The target is the type I-E CRISPR-associated protein Cse2/CasB from Bacillota.

Target sequence: MNKRQQVKTFVGRKLTRFERNKENGSGKAELAALRRGVGRRPGELPELTGTFLNEMPEELMGHTDAPSSAEWAVYTALTLYALHQQGQNQPMHLEGQKLGTAIRYLMPSGMPEDNPPILARFNQMAASADIAELAQHLRGIVTLLRANSIPLDYIDLADDLYRYQFEDNRNSLRLKWGRDFYRTPLNETDSKNNTEH

Starting nanobody binder, numbered sequentially along the chain: EVQLVESGGGLVQPGRSLTLSCAASGFTFSSYIMGWYRQAPGKQRELVAAILNKVTNYADSVKGRFTISRDNAKNSIYLQMNSLRPEDTALYYCAAIRGAGEEDRYWGQGTQVTVSS

In silico complex, binder last:
């Protein structure tokens, strides 16, 4: 299993555990700690070390003073999930809901040219210089997604976060995000044709 | 007790359309992600479409051909399948999704869709 697949599998197992335990005291405390981790580096908050490293495959762990690419991806995905899920009665993790599509749902018309503030956030995110800057822009986006109860695929996001840390992948990621973000509005076309039975 | 009952499957020719229905009971319908999965012989079950409120997502293989919809008043979801292809042949399952894991999904018994000339 390659490292990308290991990151996705590991994040999926962690999300399953958090979703099952979100209503009990220890699960609530763990999610609250993850939320405090938003905007910080892996390893900065001792109370989170076990949360994102326990049961992590050794191949994903770093060997230097710096967090590995996988550690960054897992940490960022799980802390943003905890932020996104706060106060929600519905699951905010949705398989297949890619980042570009989720951001597009923040725009009432679905048209970027009619929504300059959302377009600016998308462009700032896509132009991030490194994983820490990307995480910072994603925090702002996730806060808006939470306010609008728009879910996101956090397993796919973890894969994006892992890939973004390799310069060879950045152009393809920007294209992936842009294709979904600029797609023809779905709600007007598909909903009109099929929802009114 | 959670129950999901699919209907609308059948044998159809390529290029034709089908509508699948799923009636749900035993849970607060509006609070769940609802979805359709499919499993072809010898393959793993895969997500086809999911819906939460008005937010939808689709597998790449069905985008533009399939449409999921949801009627909270009837506790039902639907899958409109247009331009059917032989590779769409599978057992289709309705799912009520409460979490990321397989065990966090409630499943119906499935309805067979067969696309062949």
């Amino acid at each position: 299993m390659n490292k990308r697949q290991q990151v996705k599998t590991f994040v999926g197992r962690k999300l399953t555990r958090f979703e099952r335990n979100k209503e009990n005291g220890s699960g609530k405390a763990e999610l609250a700690a993850l939320r405090r981790g938003v905007g910080r580096r892996p390893g900065e908050l001792p109370e989170l070390t076990g949360t994102f490293l326990n049961e992590m495959p050794e191949e994903l762990m770093g060997h230097t003073d710096a967090p590995s690419s996988a550690e960054w991806a897992v940490y960022t995905a799980l802390t943003l999930y905890a932020l996104h899920q706060q106060g929600q009665n519905q699951p905010m993790h949705l398989e297949g809901q890619k980042l570009g599509t989720a951001i597009r749902y923040l725009m009432p018309s679905g048209m970027p040219e009619d929504n300059p503030p959302i377009l600016a956030r998308f462009n700032q995110m896509a132009a991030s210089a490194d994983i820490a800057e990307l995480a910072q822009h994603l925090r702002g986006i996730v806060t808006l997604l939470r306010a609008n109860s728009i879910p996101l695929d956090y397993i796919d996001l973890a894969d994006d976060l892992y890939r973004y840390q390799f310069e060879d992948n950045r152009n393809s990621l920007r294209l992936k995000w842009g294709r979904d973000f600029y797609r023809t509005p779905l709600n007007e076309t598909d909903s009109k044709n099929n929802t009114e039975h | 007790e959670v129950q999901l009952v699919e209907s609308g499957g059948g044998l159809v020719q390529p290029g034709r359309s089908l509508t699948l229905s799923c009636a749900a009971s035993g849970f607060t319908f509006s609070s769940y992600i609802m979805g359709w999965y499919r499993q072809a012989p010898g393959k793993q079950r895969e997500l086809v479409a999911a819906i939460l409120n008005k937010v939808t997502n689709y597998a790449d293989s069905v985008k533009g051909r399939f449409t999921i919809s949801r009627d909270n008043a009837k506790n039902s979801i639907y899958l409109q399948m247009n331009s059917l292809r032989p590779e769409d042949t599978a057992l289709y399952y309705c799912a009520a999704i409460r979490g990321a894991g397989e065990e966090d999904r409630y499943w119906g018994q499935g309805t067979q869709v067969t696309v062949s000339s």

Nothing here is measured in the lab: all structures and effects are computed predictions.

## Trial 1: N57L

Binder Asn57, in CDR2, hydrogen-bonds to the backbone of target Glu95 and rests against Gly96. N57L is predicted to stabilize the complex and becomes the running best. Leucine contacts target Leu94 and Gly96, and this nonpolar packing probably outweighs losing both the hydrogen bond and binder Leu47's contact with target Glu95.

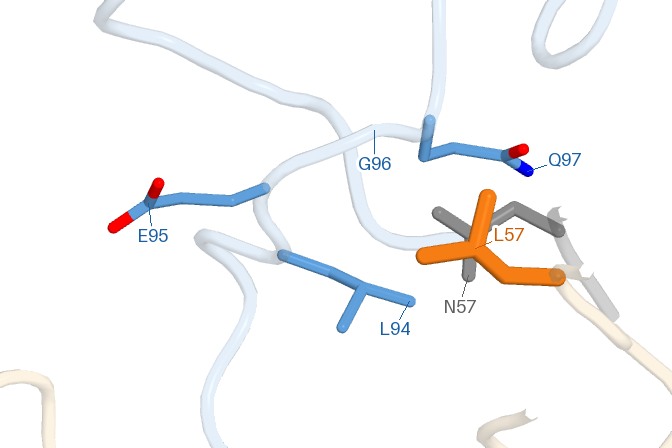
N57L, with the old side chain gray, the new one orange and target Leu94, Glu95, Gly96 and Gln97 blue. Each close-up shows one of several predicted models, with close polar atoms joined by dashes; the text follows the consensus of the predictions, so the two can differ.

## Trial 2: L52V

Binder Leu52, in CDR2, lies against target Gln90 and Pro151. Against the running best, L52V likely ties on predicted binding and is not kept. Valine retains both contacts, so a smaller hydrophobic side chain seems sufficient.

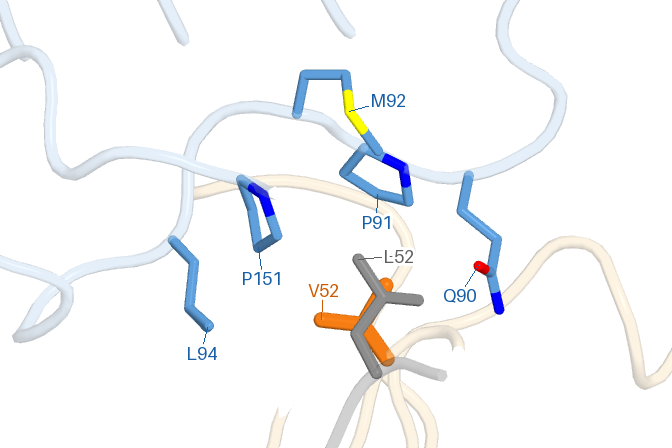
L52V beside target Gln90, Pro91 and Pro151.

## Trial 3: G99R

Binder Gly99, in CDR3, grazes target Glu19. Swapping in G99R is expected to leave a much weaker binder. No reliable pose emerges; the loop may need glycine's flexibility or lack room for arginine.

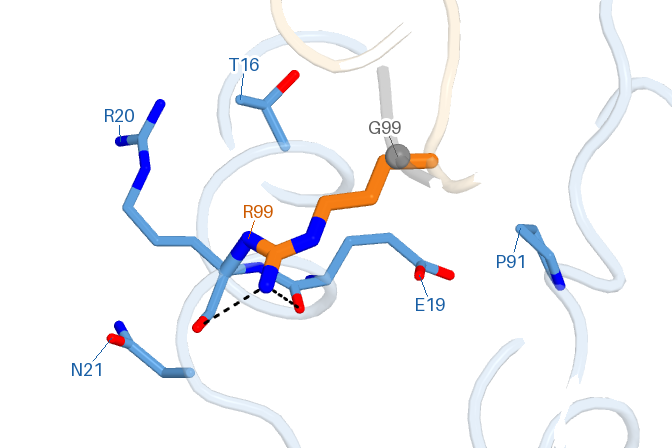
G99R with target Thr16, Glu19 and Arg20.

## Trial 4: Y58W

Binder Tyr58, in CDR2, has no consistent target contact. According to the prediction, the Y58W variant binds about as well as the running best, which stays in place. The pose shifts, and the backbone hydrogen bond to target Tyr105 passes from binder Thr56 to Trp58. Contacts with target Gln90 rearrange, and binder Val55 leaves target Pro151. These gains and losses appear to cancel.

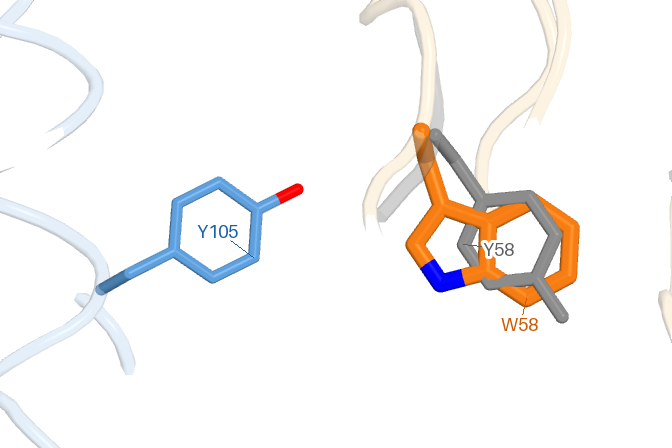
Y58W near target Tyr105, with the old binder laid onto the new pose.

## Trial 5: V55I

Binder Val55, in CDR2, nestles among target Tyr105, Ile150 and Pro151. Upon V55I, the modelled complex forms far less readily. The binder's placement becomes uncertain, suggesting a site too snug for even one extra carbon.

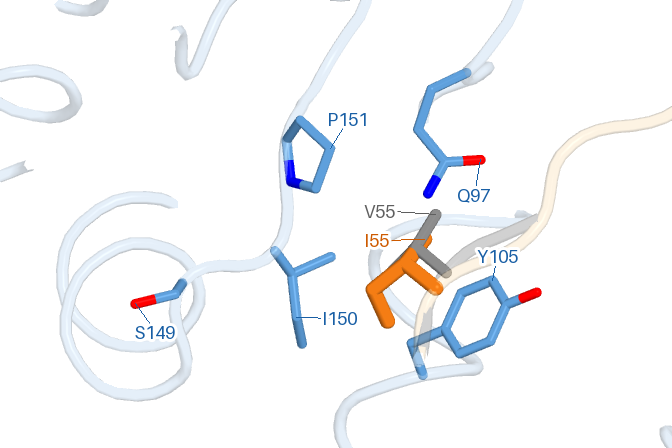
V55I with target Tyr105, Ile150 and Pro151.

## Trial 6: L57D

Binder Leu57 sits against target Leu94 and Gly96. L57D is predicted to destabilize the complex severely. No dependable pose remains, plausibly because aspartate loses nonpolar packing and its charge is costly to bury.

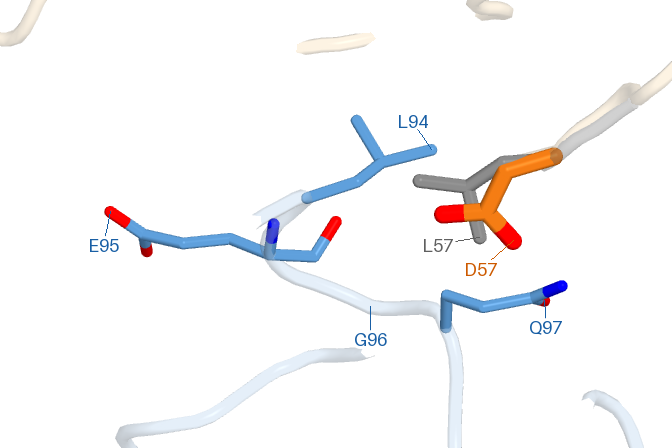
L57D laid onto the earlier pose, beside target Leu94, Glu95 and Gly96.

## Trial 7: Y58V

Binder Tyr58 makes no lasting contact with the target. Against the running best, Y58V likely loses on predicted binding. Valine makes none either, so contacts do not explain the loss. Since tryptophan is tolerated, a large aromatic ring may support the binder's own structure.

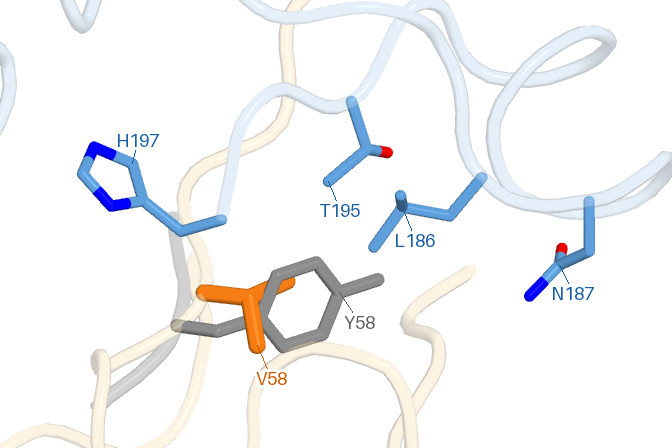
Y58V with target Leu186, Asn187, Thr195 and His197.

## Trial 8: S31R+L57K

Binder Ser31, in CDR1, brushes target Asn89, Gln90 and Pro91, while binder Leu57 contacts target Leu94 and Gly96. Swapping in S31R+L57K is expected to weaken binding greatly. The pose is unresolved. A charge at binder position 57 may again be unfavorable, but the two effects cannot be separated.

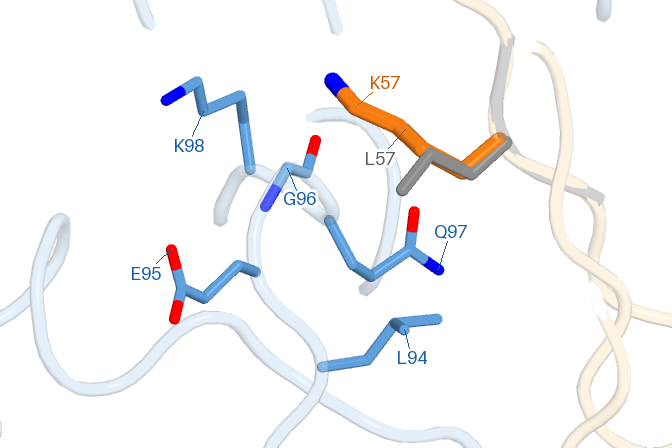
L57K laid onto the earlier pose, near target Leu94, Gly96 and Lys98.

## Trial 9: I33Q+K54M

Binder Ile33, in CDR1, presses against target Pro91 and Leu94, and binder Lys54, in CDR2, lightly touches target Tyr105. According to the prediction, the I33Q+K54M variant binds far worse than the running best. It has no trustworthy pose. Polar glutamine may suit the nonpolar patch poorly, though either mutation could be responsible.

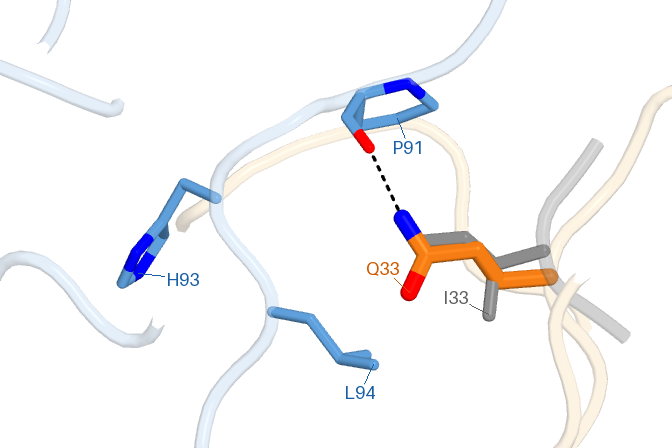
I33Q with target Pro91, His93 and Leu94.

## Trial 10: L57Y+G99Y

Binder Leu57 rests on target Leu94 and Gly96, and binder Gly99 just reaches target Glu19. Upon L57Y+G99Y, the modelled complex forms much less readily. No clear binding mode emerges. Either aromatic ring could crowd the interface, and neither is tested alone.

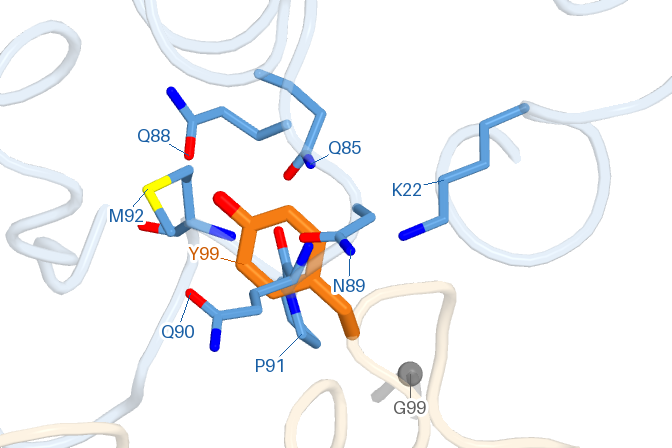
G99Y laid onto the earlier pose, with target Lys22, Asn89, Gln90 and Pro91.

## Trial 11: I33L+R98S

Binder Ile33 contacts target Pro91 and Leu94, while binder Arg98, in CDR3, skims target Lys22 and Pro91. I33L+R98S is predicted to destabilize the complex sharply. The binder cannot be placed reliably. Altered branching at position 33, loss of the arginine, or both may be the cause.

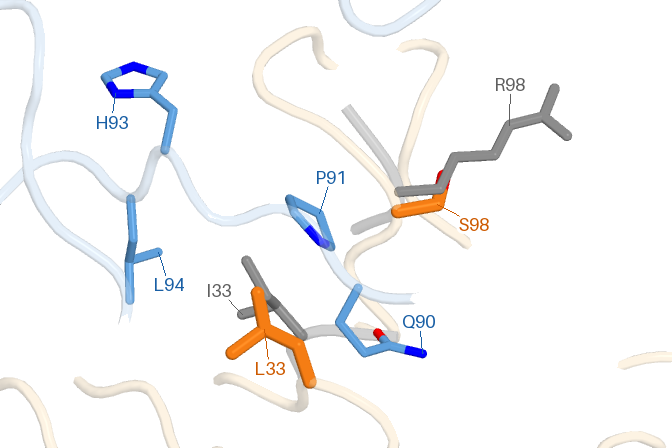
I33L+R98S with target Gln90, Pro91, His93 and Leu94.

## Trial 12: R105Y

Binder Arg105, in CDR3, forms a salt bridge with target Glu95 in the starting design but only grazes it now. Against the running best, R105Y likely loses heavily on predicted binding. The pose becomes uncertain. A positive charge near the glutamate may matter even without close contact.

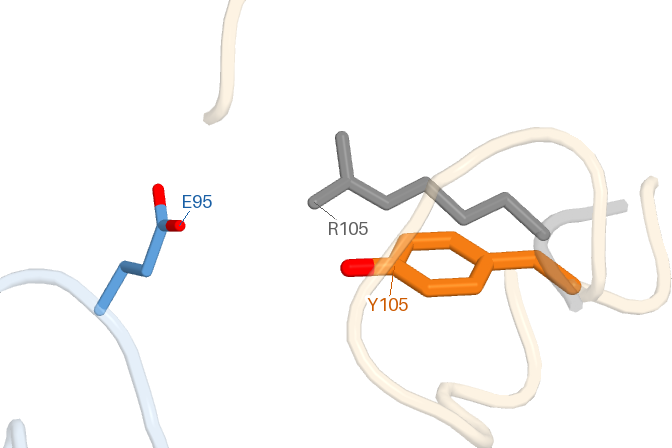
R105Y near target Glu95.

## Trial 13: T28D+I97S

Binder Thr28, in CDR1, has no persistent target contact, and binder Ile97, in CDR3, brushes target Pro91. Swapping in T28D+I97S is expected to give a stronger binder, and both mutations join N57L in the running best. Neither new residue contacts the target consistently, so the gain is unexplained and cannot be assigned to either one.

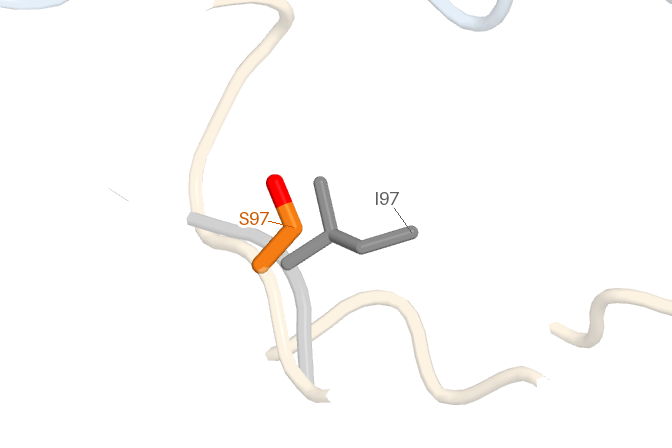
I97S, with no target residue close enough to draw.

## Trial 14: L52D+N53R

Binder Leu52 lies against target Gln90 and Pro151. Its CDR2 neighbor Asn53 hydrogen-bonds to target Gln90 and the backbone of Ser149. According to the prediction, the L52D+N53R variant binds far worse than the running best. No credible pose is found. Aspartate may spoil the packing and arginine the hydrogen bonds, but their effects are not isolated.

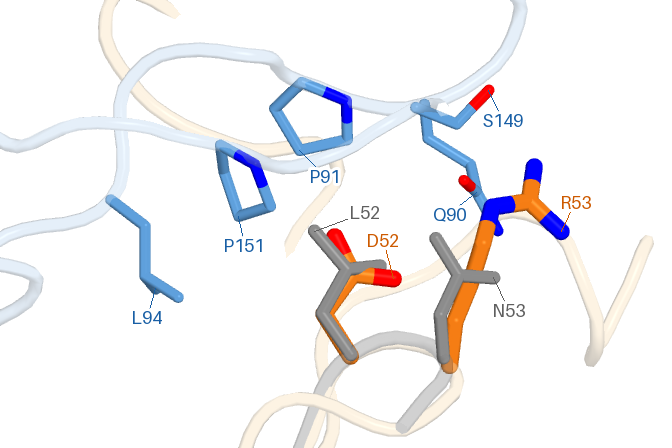
L52D+N53R laid onto the earlier pose, with target Gln90, Ser149 and Pro151.

## Trial 15: N53P

Binder Asn53 links target Gln90 and the Ser149 backbone through hydrogen bonds. Upon N53P, the modelled complex forms far less readily. Proline rests against Gln90 but makes neither bond. The pose shifts, separating binder Leu52 from target Gln90 and binder Lys54 from target Tyr105. The missing amide and a constrained backbone probably both disturb CDR2.

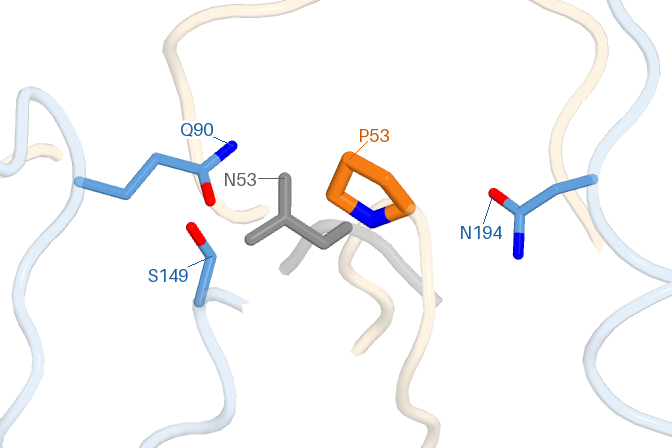
N53P beside target Gln90 and Ser149.

## Trial 16: R98E

Binder Arg98 makes only glancing contact with target Lys22 and Pro91. R98E is predicted to destabilize the complex strongly. Glutamate keeps the same faint contacts, so these do not account for the loss. The reversed charge may be repelled by acidic residues such as target Glu19, or may reshape the already acidic CDR3.

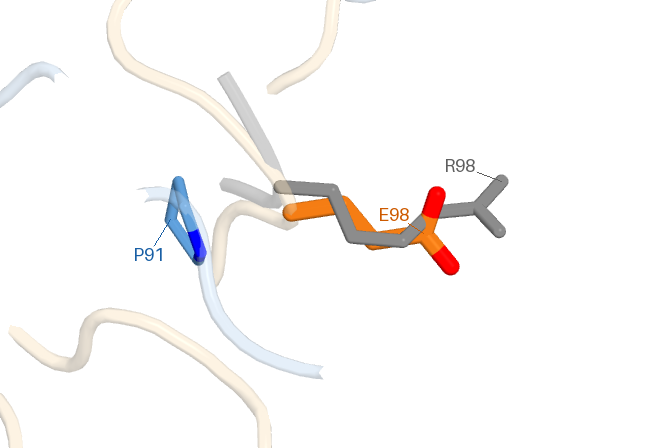
R98E near target Pro91.

## Trial 17: A100S

Binder Ala100, in CDR3, hydrogen-bonds through its backbone to target Glu19. Against the running best, A100S likely wins on predicted binding and is carried forward. Serine keeps that bond, and no new contact explains the gain. Its small hydroxyl group may simply suit these polar surroundings.

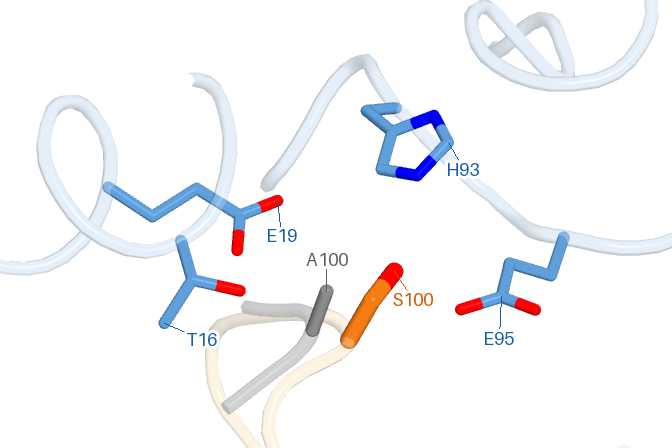
A100S with target Thr16, Glu19, His93 and Glu95.

## The resulting design

The best design overall carries T28D+N57L+I97S+A100S. It is predicted to bind far better than the starting design, with a confidently modelled interface.

Final sequence: EVQLVESGGGLVQPGRSLTLSCAASGFDFSSYIMGWYRQAPGKQRELVAAILNKVTLYADSVKGRFTISRDNAKNSIYLQMNSLRPEDTALYYCAASRGSGEEDRYWGQGTQVTVSS

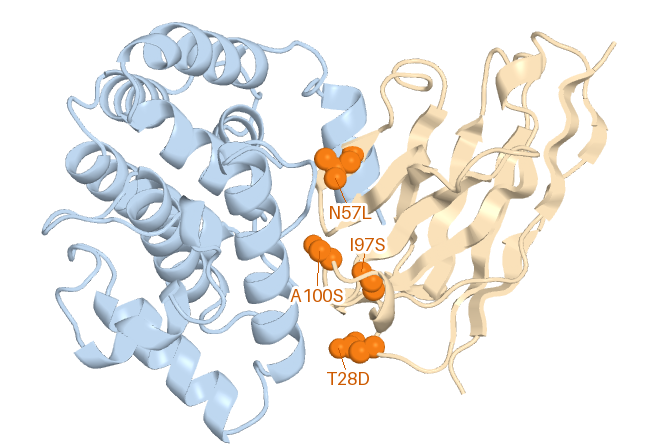
The final complex, with the target pale blue, the binder pale orange and the mutated side chains as orange spheres.

The predictions favor an interface built on CDR2 and CDR1, covering the target's Asn89 to Gly96 loop, Tyr105 and Ser149 to Pro151. On the binder, this means well-fitted aliphatic side chains: leucine at 57, valine at 55, leucine or valine at 52, and probably isoleucine at 33, which is changed only in pairs. Binder Asn53 supplies hydrogen bonds to target Gln90 and Ser149, and binder position 58 fares better with an aromatic residue than with valine.

In CDR3, binder Ser100 bonds to target Glu19, while binder Glu103 and Asp104, neither of them varied, form salt bridges with target Arg20. The predictions also favor keeping binder Arg98, Gly99 and Arg105 despite their slight contacts, along with the pair Asp28 and Ser97. They disfavor aspartate and perhaps any charge at 57, extra bulk at 55 or 99, proline at 53, glutamate at 98 and tyrosine at binder position 105.